The target is a protein containing a MazG nucleotide pyrophosphohydrolase domain. Its site is mostly helical, with small hydrophobic side chains and a tyrosine lying among polar and charged groups, and it takes in a short stretch of loop.

Target sequence: MIPDAKTDREYQAYERDRLTKAANDNTQSAAPAYTHAAAINIFAADCHARSRKAGWYTDLATGKALDRNVPEMLMLIVSEVSEAMEGFRKKMDDDKLPHRKMMEVELADAMIRIGDLATFMGYDLGGAIIEKMAYNDNREDHKIENRLKAGGKAF

The starting design is an 86-residue minibinder: MTLEELLEASSRAGDMETLESLRKAFIARLREEAGDEESDVFVESAVKNMLMSVEKAKKLGRSFEDIRSIVVAYMFGIKLRIQASQ

Every structure and binding effect described here is computed rather than measured. Each trial makes substitutions in the parent, the best design so far, and is compared with it. Residues belong to the binder unless marked as the target's.

Q: What do S45L in helix 3 and I70W in helix 4 do?

A: Predicted affinity is far lower. In the parent, Ser45 rests against target Ala45 and Ile70 against target Tyr34. The variant cannot be placed reliably, perhaps because one or both larger side chains crowd the interface.

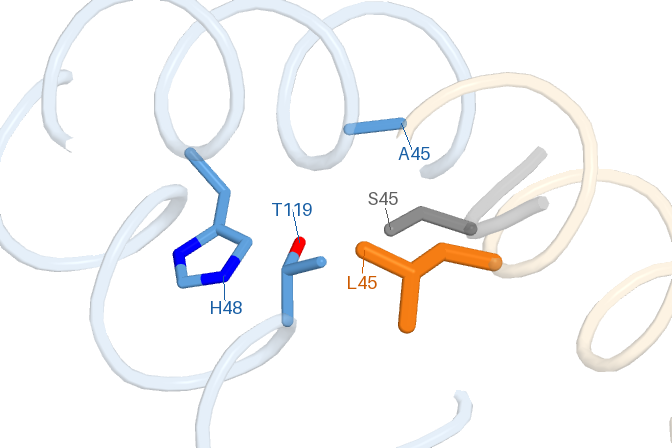
S45L overlaid on the parent's pose, with the old side chain gray, the new one orange, and target Ala45, His48 and Thr119 blue. Only one of the repeated predictions is pictured each time, with dashes for its possible hydrogen bonds; some don't hold up in repeat predictions, and the text doesn't count them.

Q: How do S45Y and K48R, both in helix 3, fare?

A: The pair outperforms the parent in silico and is carried forward. Tyr45 keeps the contact with target Ala45, reaches target His48 and Thr119, and hydrogen-bonds to target Arg52. Where Lys48 only grazes target Gly122, Arg48 hydrogen-bonds to the backbone of target Thr119. Either substitution could account for the gain.

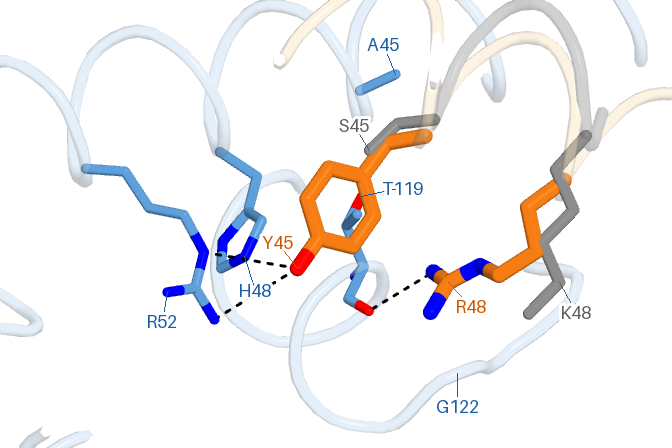
S45Y and K48R beside target Ala45, His48, Arg52, Thr119 and Gly122.

Q: What follows from F42Y, R48P and N49S in helix 3?

A: Computed binding goes down sharply. The parent's Phe42 lies across target Ile42, Ala45 and Asp46, while Arg48 and Asn49 hydrogen-bond to the target's backbone. No dependable pose emerges for the variant. Proline cannot donate arginine's hydrogen bond, but any of the three substitutions may contribute.

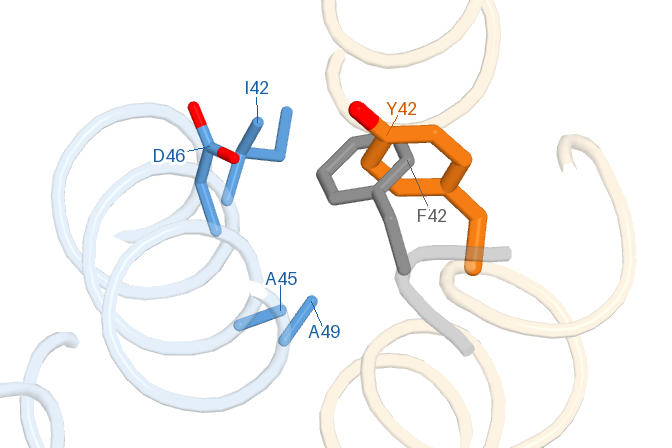
F42Y overlaid on the parent's pose, near target Ile42, Ala45 and Asp46.

Q: What about M50F in helix 3, with D66E and S69N in helix 4?

A: The calculation strongly disfavors them. Asp66 sits against target Tyr34, which the longer Glu66 hardly meets, although Asn69 now contacts that ring. Position 50 makes no lasting target contact either way. The salt bridge from Glu38 to target Arg50 and the hydrogen bond from Arg62 to target Tyr34 also disappear, possibly adding to the cost.

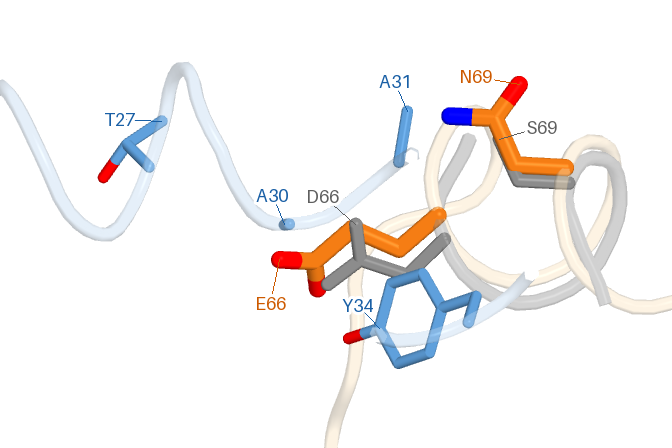
D66E and S69N beside target Ala30, Ala31 and Tyr34.

Q: What happens with R12Q in helix 1, plus S69L and A73L in helix 4?

A: Predicted affinity is higher, and this variant becomes the parent. Ser69 and Ala73 offer little contact, whereas both leucines meet target Tyr34 and Leu69 also reaches target Ala31. Covering the aromatic ring with hydrophobic side chains plausibly outweighs the loss of Glu38's salt bridge to target Arg50. Position 12 stays out of the interface.

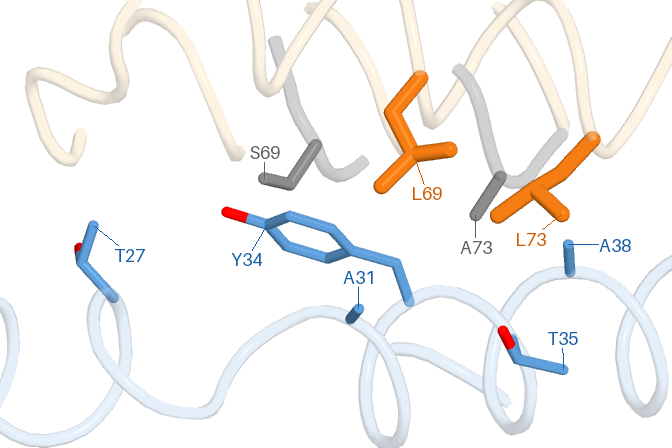
S69L and A73L near target Ala31, Tyr34 and Ala38.

Q: How does the design respond to F42N and K56Y in helix 3, with R62S in a loop?

A: These are predicted to weaken binding greatly, and the variant's pose is uncertain. Asparagine lacks the broad nonpolar face of Phe42, and tyrosine cannot reproduce the salt bridge from Lys56 to target Glu131. Arg62, which hydrogen-bonds to target Thr27, goes too, so the effects cannot be separated.

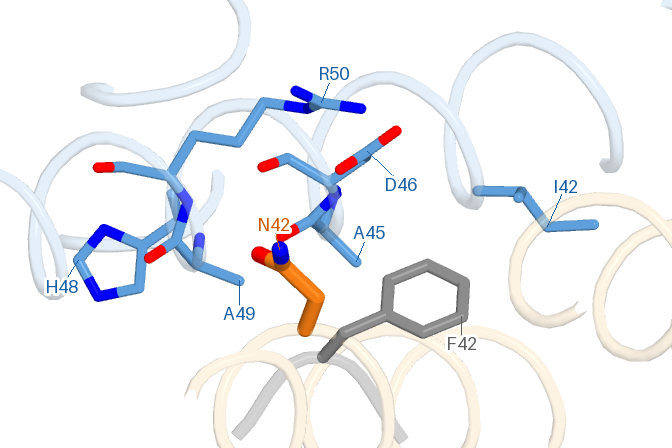
F42N overlaid on the parent's pose, near target Ile42, Ala45 and Asp46.

Q: What do R62G in the loop and L73A in helix 4 do?

A: Computed binding goes down. Glycine gives up the hydrogen bond to target Thr27, and Ala73 touches target Thr35 instead of target Tyr34, probably leaving that ring less covered. Arg48 also leaves target Gly122.

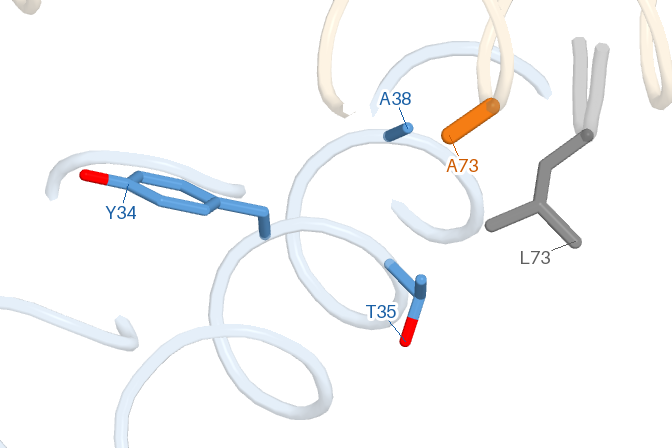
L73A beside target Tyr34, Thr35 and Ala38.

Q: How about R48N in helix 3, with D66F and I78L in helix 4?

A: The variant underperforms in silico. Phe66 spreads over target Thr27, Ala30 and Tyr34, and Leu78 meets target Ile42 more fully. However, the hydrogen bonds from Asp66 to target Tyr34 and from Arg48 to target Thr119 vanish. Leu69 and Leu73 lose contacts as well, suggesting that new packing comes at the expense of old.

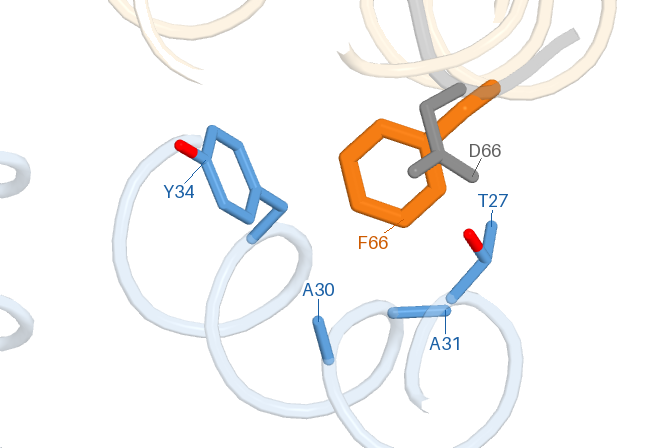
D66F beside target Thr27, Ala30 and Tyr34.

Q: What comes of N49I in helix 3, with L73D and Y74A in helix 4?

A: Predicted affinity is much lower. The parent's Tyr74 lies against target Ala38, Asn41 and Ile42 and hydrogen-bonds to that asparagine, a role alanine is too small to fill. Asp73 would put a charge where leucine covers target Tyr34, and the Ile49 side chain cannot hydrogen-bond. Without a reliable pose, these explanations remain inferences.

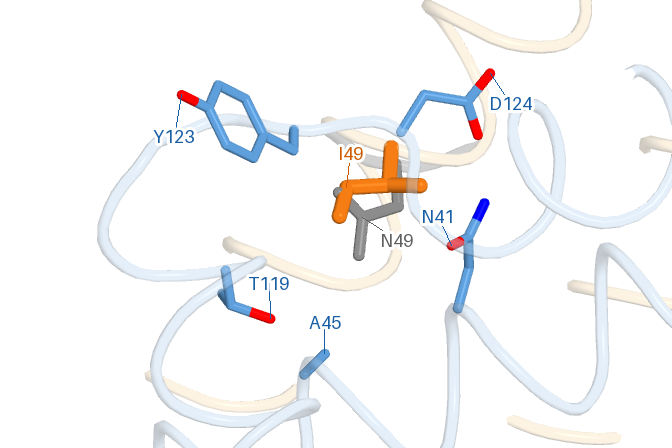
N49I overlaid on the parent's pose, near target Asn41, Ala45 and Thr119.

Q: What is the effect of D66S and Y74Q in helix 4?

A: The pair is heavily disfavored by the calculation, which finds no convincing pose. Both original residues combine packing with a hydrogen bond, Asp66 at target Tyr34 and Tyr74 at target Asn41. The replacements are still polar, so shape and reach probably matter too.

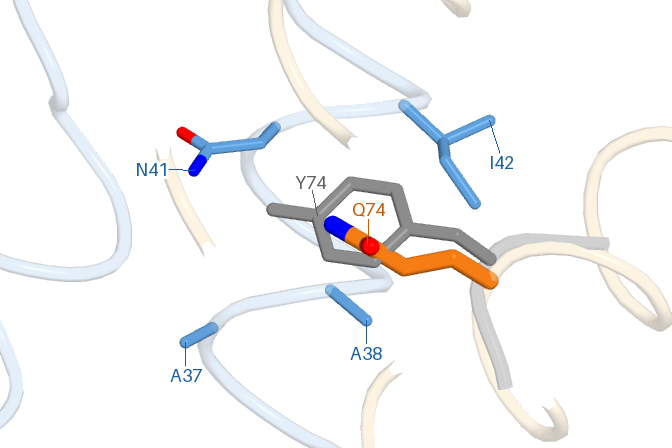
Y74Q overlaid on the parent's pose, near target Ala38, Asn41 and Ile42.

Q: How do R48M in helix 3 and L73V and R81K in helix 4 fare?

A: Computed binding goes down steeply. Met48 loses arginine's hold on target Thr119 and Gly122, the shorter Val73 meets target Ala38 rather than Tyr34, and Lys56 loses its salt bridge. Lys81 preserves the salt bridge to target Asp46, which makes the other substitutions likelier causes.

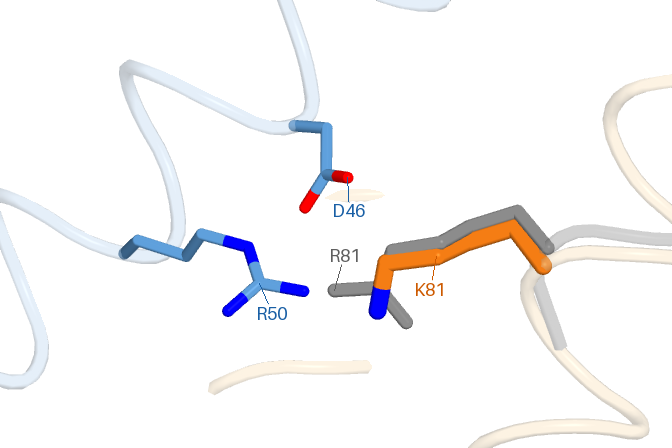
R81K beside target Asp46 and Arg50.

Q: What about Y45L and N49L in helix 3, with I78Y in helix 4?

A: This variant underperforms in silico by a wide margin. Leu45 retains target His48 and Thr119 but leaves target Ala45, and Leu49 touches target Asn41 without the backbone hydrogen bond. Arg48 and Asp66 lose their hydrogen bonds too, and the fuller contact of Tyr78 with target Ile42 apparently cannot compensate.

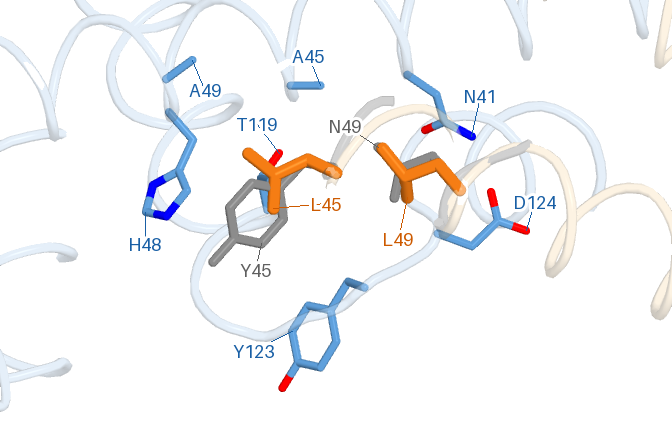
Y45L and N49L near target Asn41, Ala45, His48 and Thr119.

Q: What happens with S10V in helix 1, plus Y45G and N49H in helix 3?

A: Predicted affinity is about the same, so the parent stays. Glycine surrenders nearly all of tyrosine's packing, while His49 keeps the hydrogen bond to the backbone of target Asn41 and adds contact with target Thr119. Position 10 remains outside the interface. The changes may offset each other, or Tyr45 may matter less than its contacts suggest.

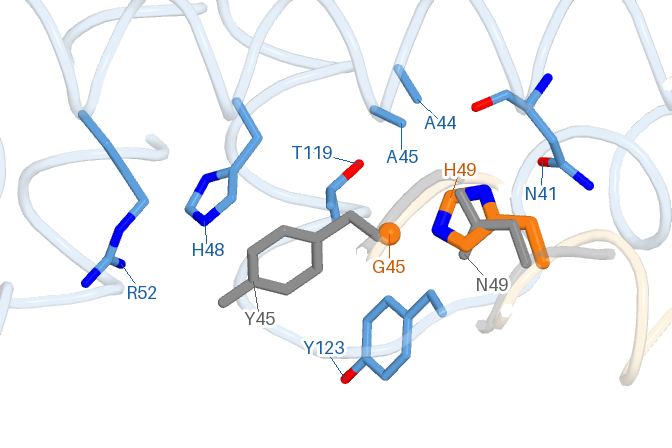
Y45G and N49H near target Asn41, Ala45, His48 and Thr119.

Q: What do Y45S in helix 3 and R81S in helix 4 do?

A: They are predicted to weaken binding. Ser45 touches only target Ala45, and Ser81 loses arginine's salt bridge to target Asp46. Since the previous trial tolerates glycine at position 45, the missing charge pair is the likelier explanation.

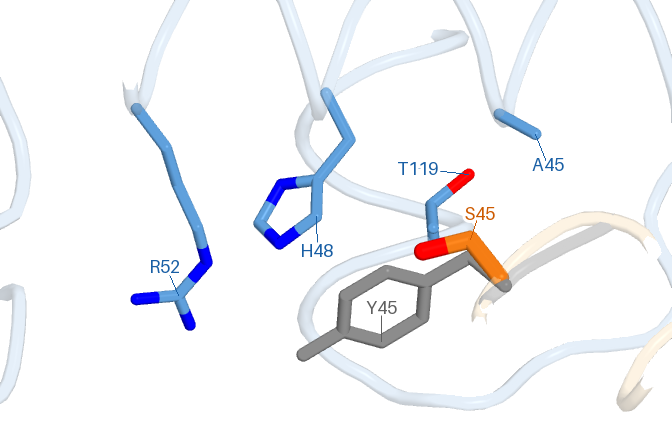
Y45S beside target Ala45, His48 and Thr119.

Q: How does F42Y in helix 3 fare alongside L73F in helix 4?

A: The calculation disfavors the pair strongly. Tyr42 keeps target Ala45 and Asp46 but loses target Ile42, while Phe73 trades target Tyr34 for target Thr35, Ala38 and Ala39. The lost hydrophobic contacts may be worth more than the new ones, though neither substitution is tested alone.

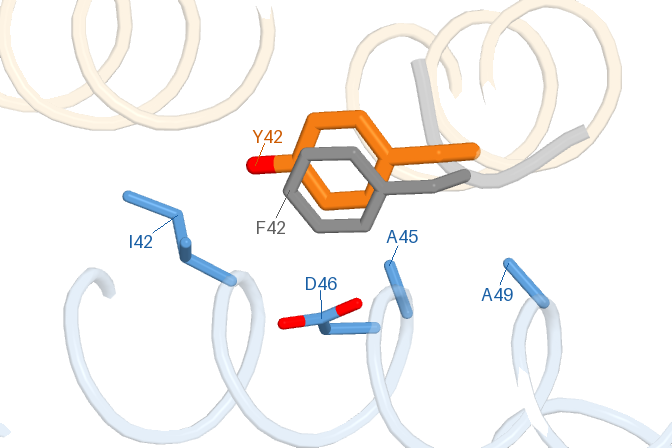
F42Y beside target Ile42, Ala45 and Asp46.

Q: What follows from R48N and K56N in helix 3, with D66R in helix 4?

A: Predicted affinity is far lower, and the binder shifts on the target. Asn48 makes no lasting contact, and Asn56 exchanges the salt bridge to target Glu131 for a hydrogen bond to target Asp124. Arg66 rests on target Thr27 and Tyr34 without aspartate's hydrogen bond. The original polar links may help hold the helices in position.

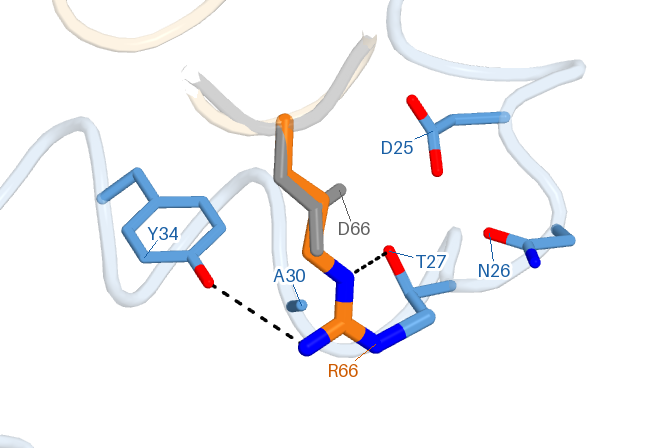
D66R with the parent overlaid on the new pose, near target Thr27, Ala30 and Tyr34.

Q: What comes of Y45A and N49P in helix 3, with F76E in helix 4?

A: Computed binding goes up, and all three are kept. Binder Ala45 touches only target Ala45, and Pro49 rests on target Asn41 without asparagine's hydrogen bond. Val41 regains target Arg52, Arg48 loses its hydrogen bond, and position 76 has no lasting target contact before or after. The contacts do not explain the gain, especially as proline usually strains a helix.

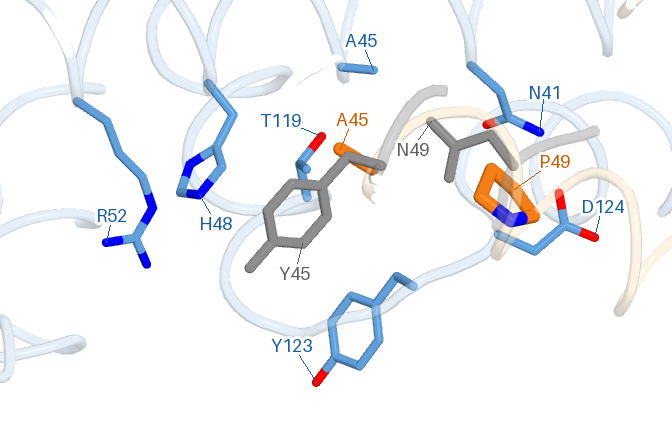
Y45A and N49P near target Asn41, Ala45, Arg52 and Thr119.

That variant is the best overall, with predicted affinity far higher than at the start. It carries R12Q, S45A, K48R, N49P, S69L, A73L and F76E.

Final sequence: MTLEELLEASSQAGDMETLESLRKAFIARLREEAGDEESDVFVEAAVRPMLMSVEKAKKLGRSFEDIRLIVVLYMEGIKLRIQASQ

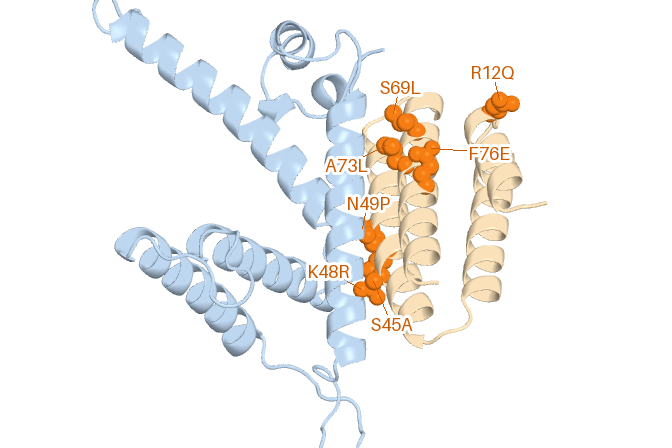
The final complex, with the target pale blue, the binder pale orange and side chains that differ from the start as orange spheres.

The predictions favor a binder that presents two helices with hydrophobic contacts flanked by polar links. On helix 4, they favor aliphatic Leu69, Ile70 and Leu73 around target Tyr34, a short hydrogen-bonding Asp66 beside it, and aromatic Tyr74 against target Ala38, Asn41 and Ile42. On helix 3, they favor nonpolar Phe42 over target Ile42 and Ala45, with the long Arg48 reaching target Gly122. The best model also pairs Glu38 with target Lys53, Lys56 with target Glu131, and Arg81 with target Asp46.

Positions 45 and 49 are more permissive, accepting alanine and proline together, although every variant with leucine at 45 is strongly disfavored. As the substitutions all come in groups, the cautions are inferences too: the predictions argue against replacing Phe42, Arg48, Asp66 or Tyr74, drawing position 73 away from target Tyr34, or removing the positive charges at 56 and 81.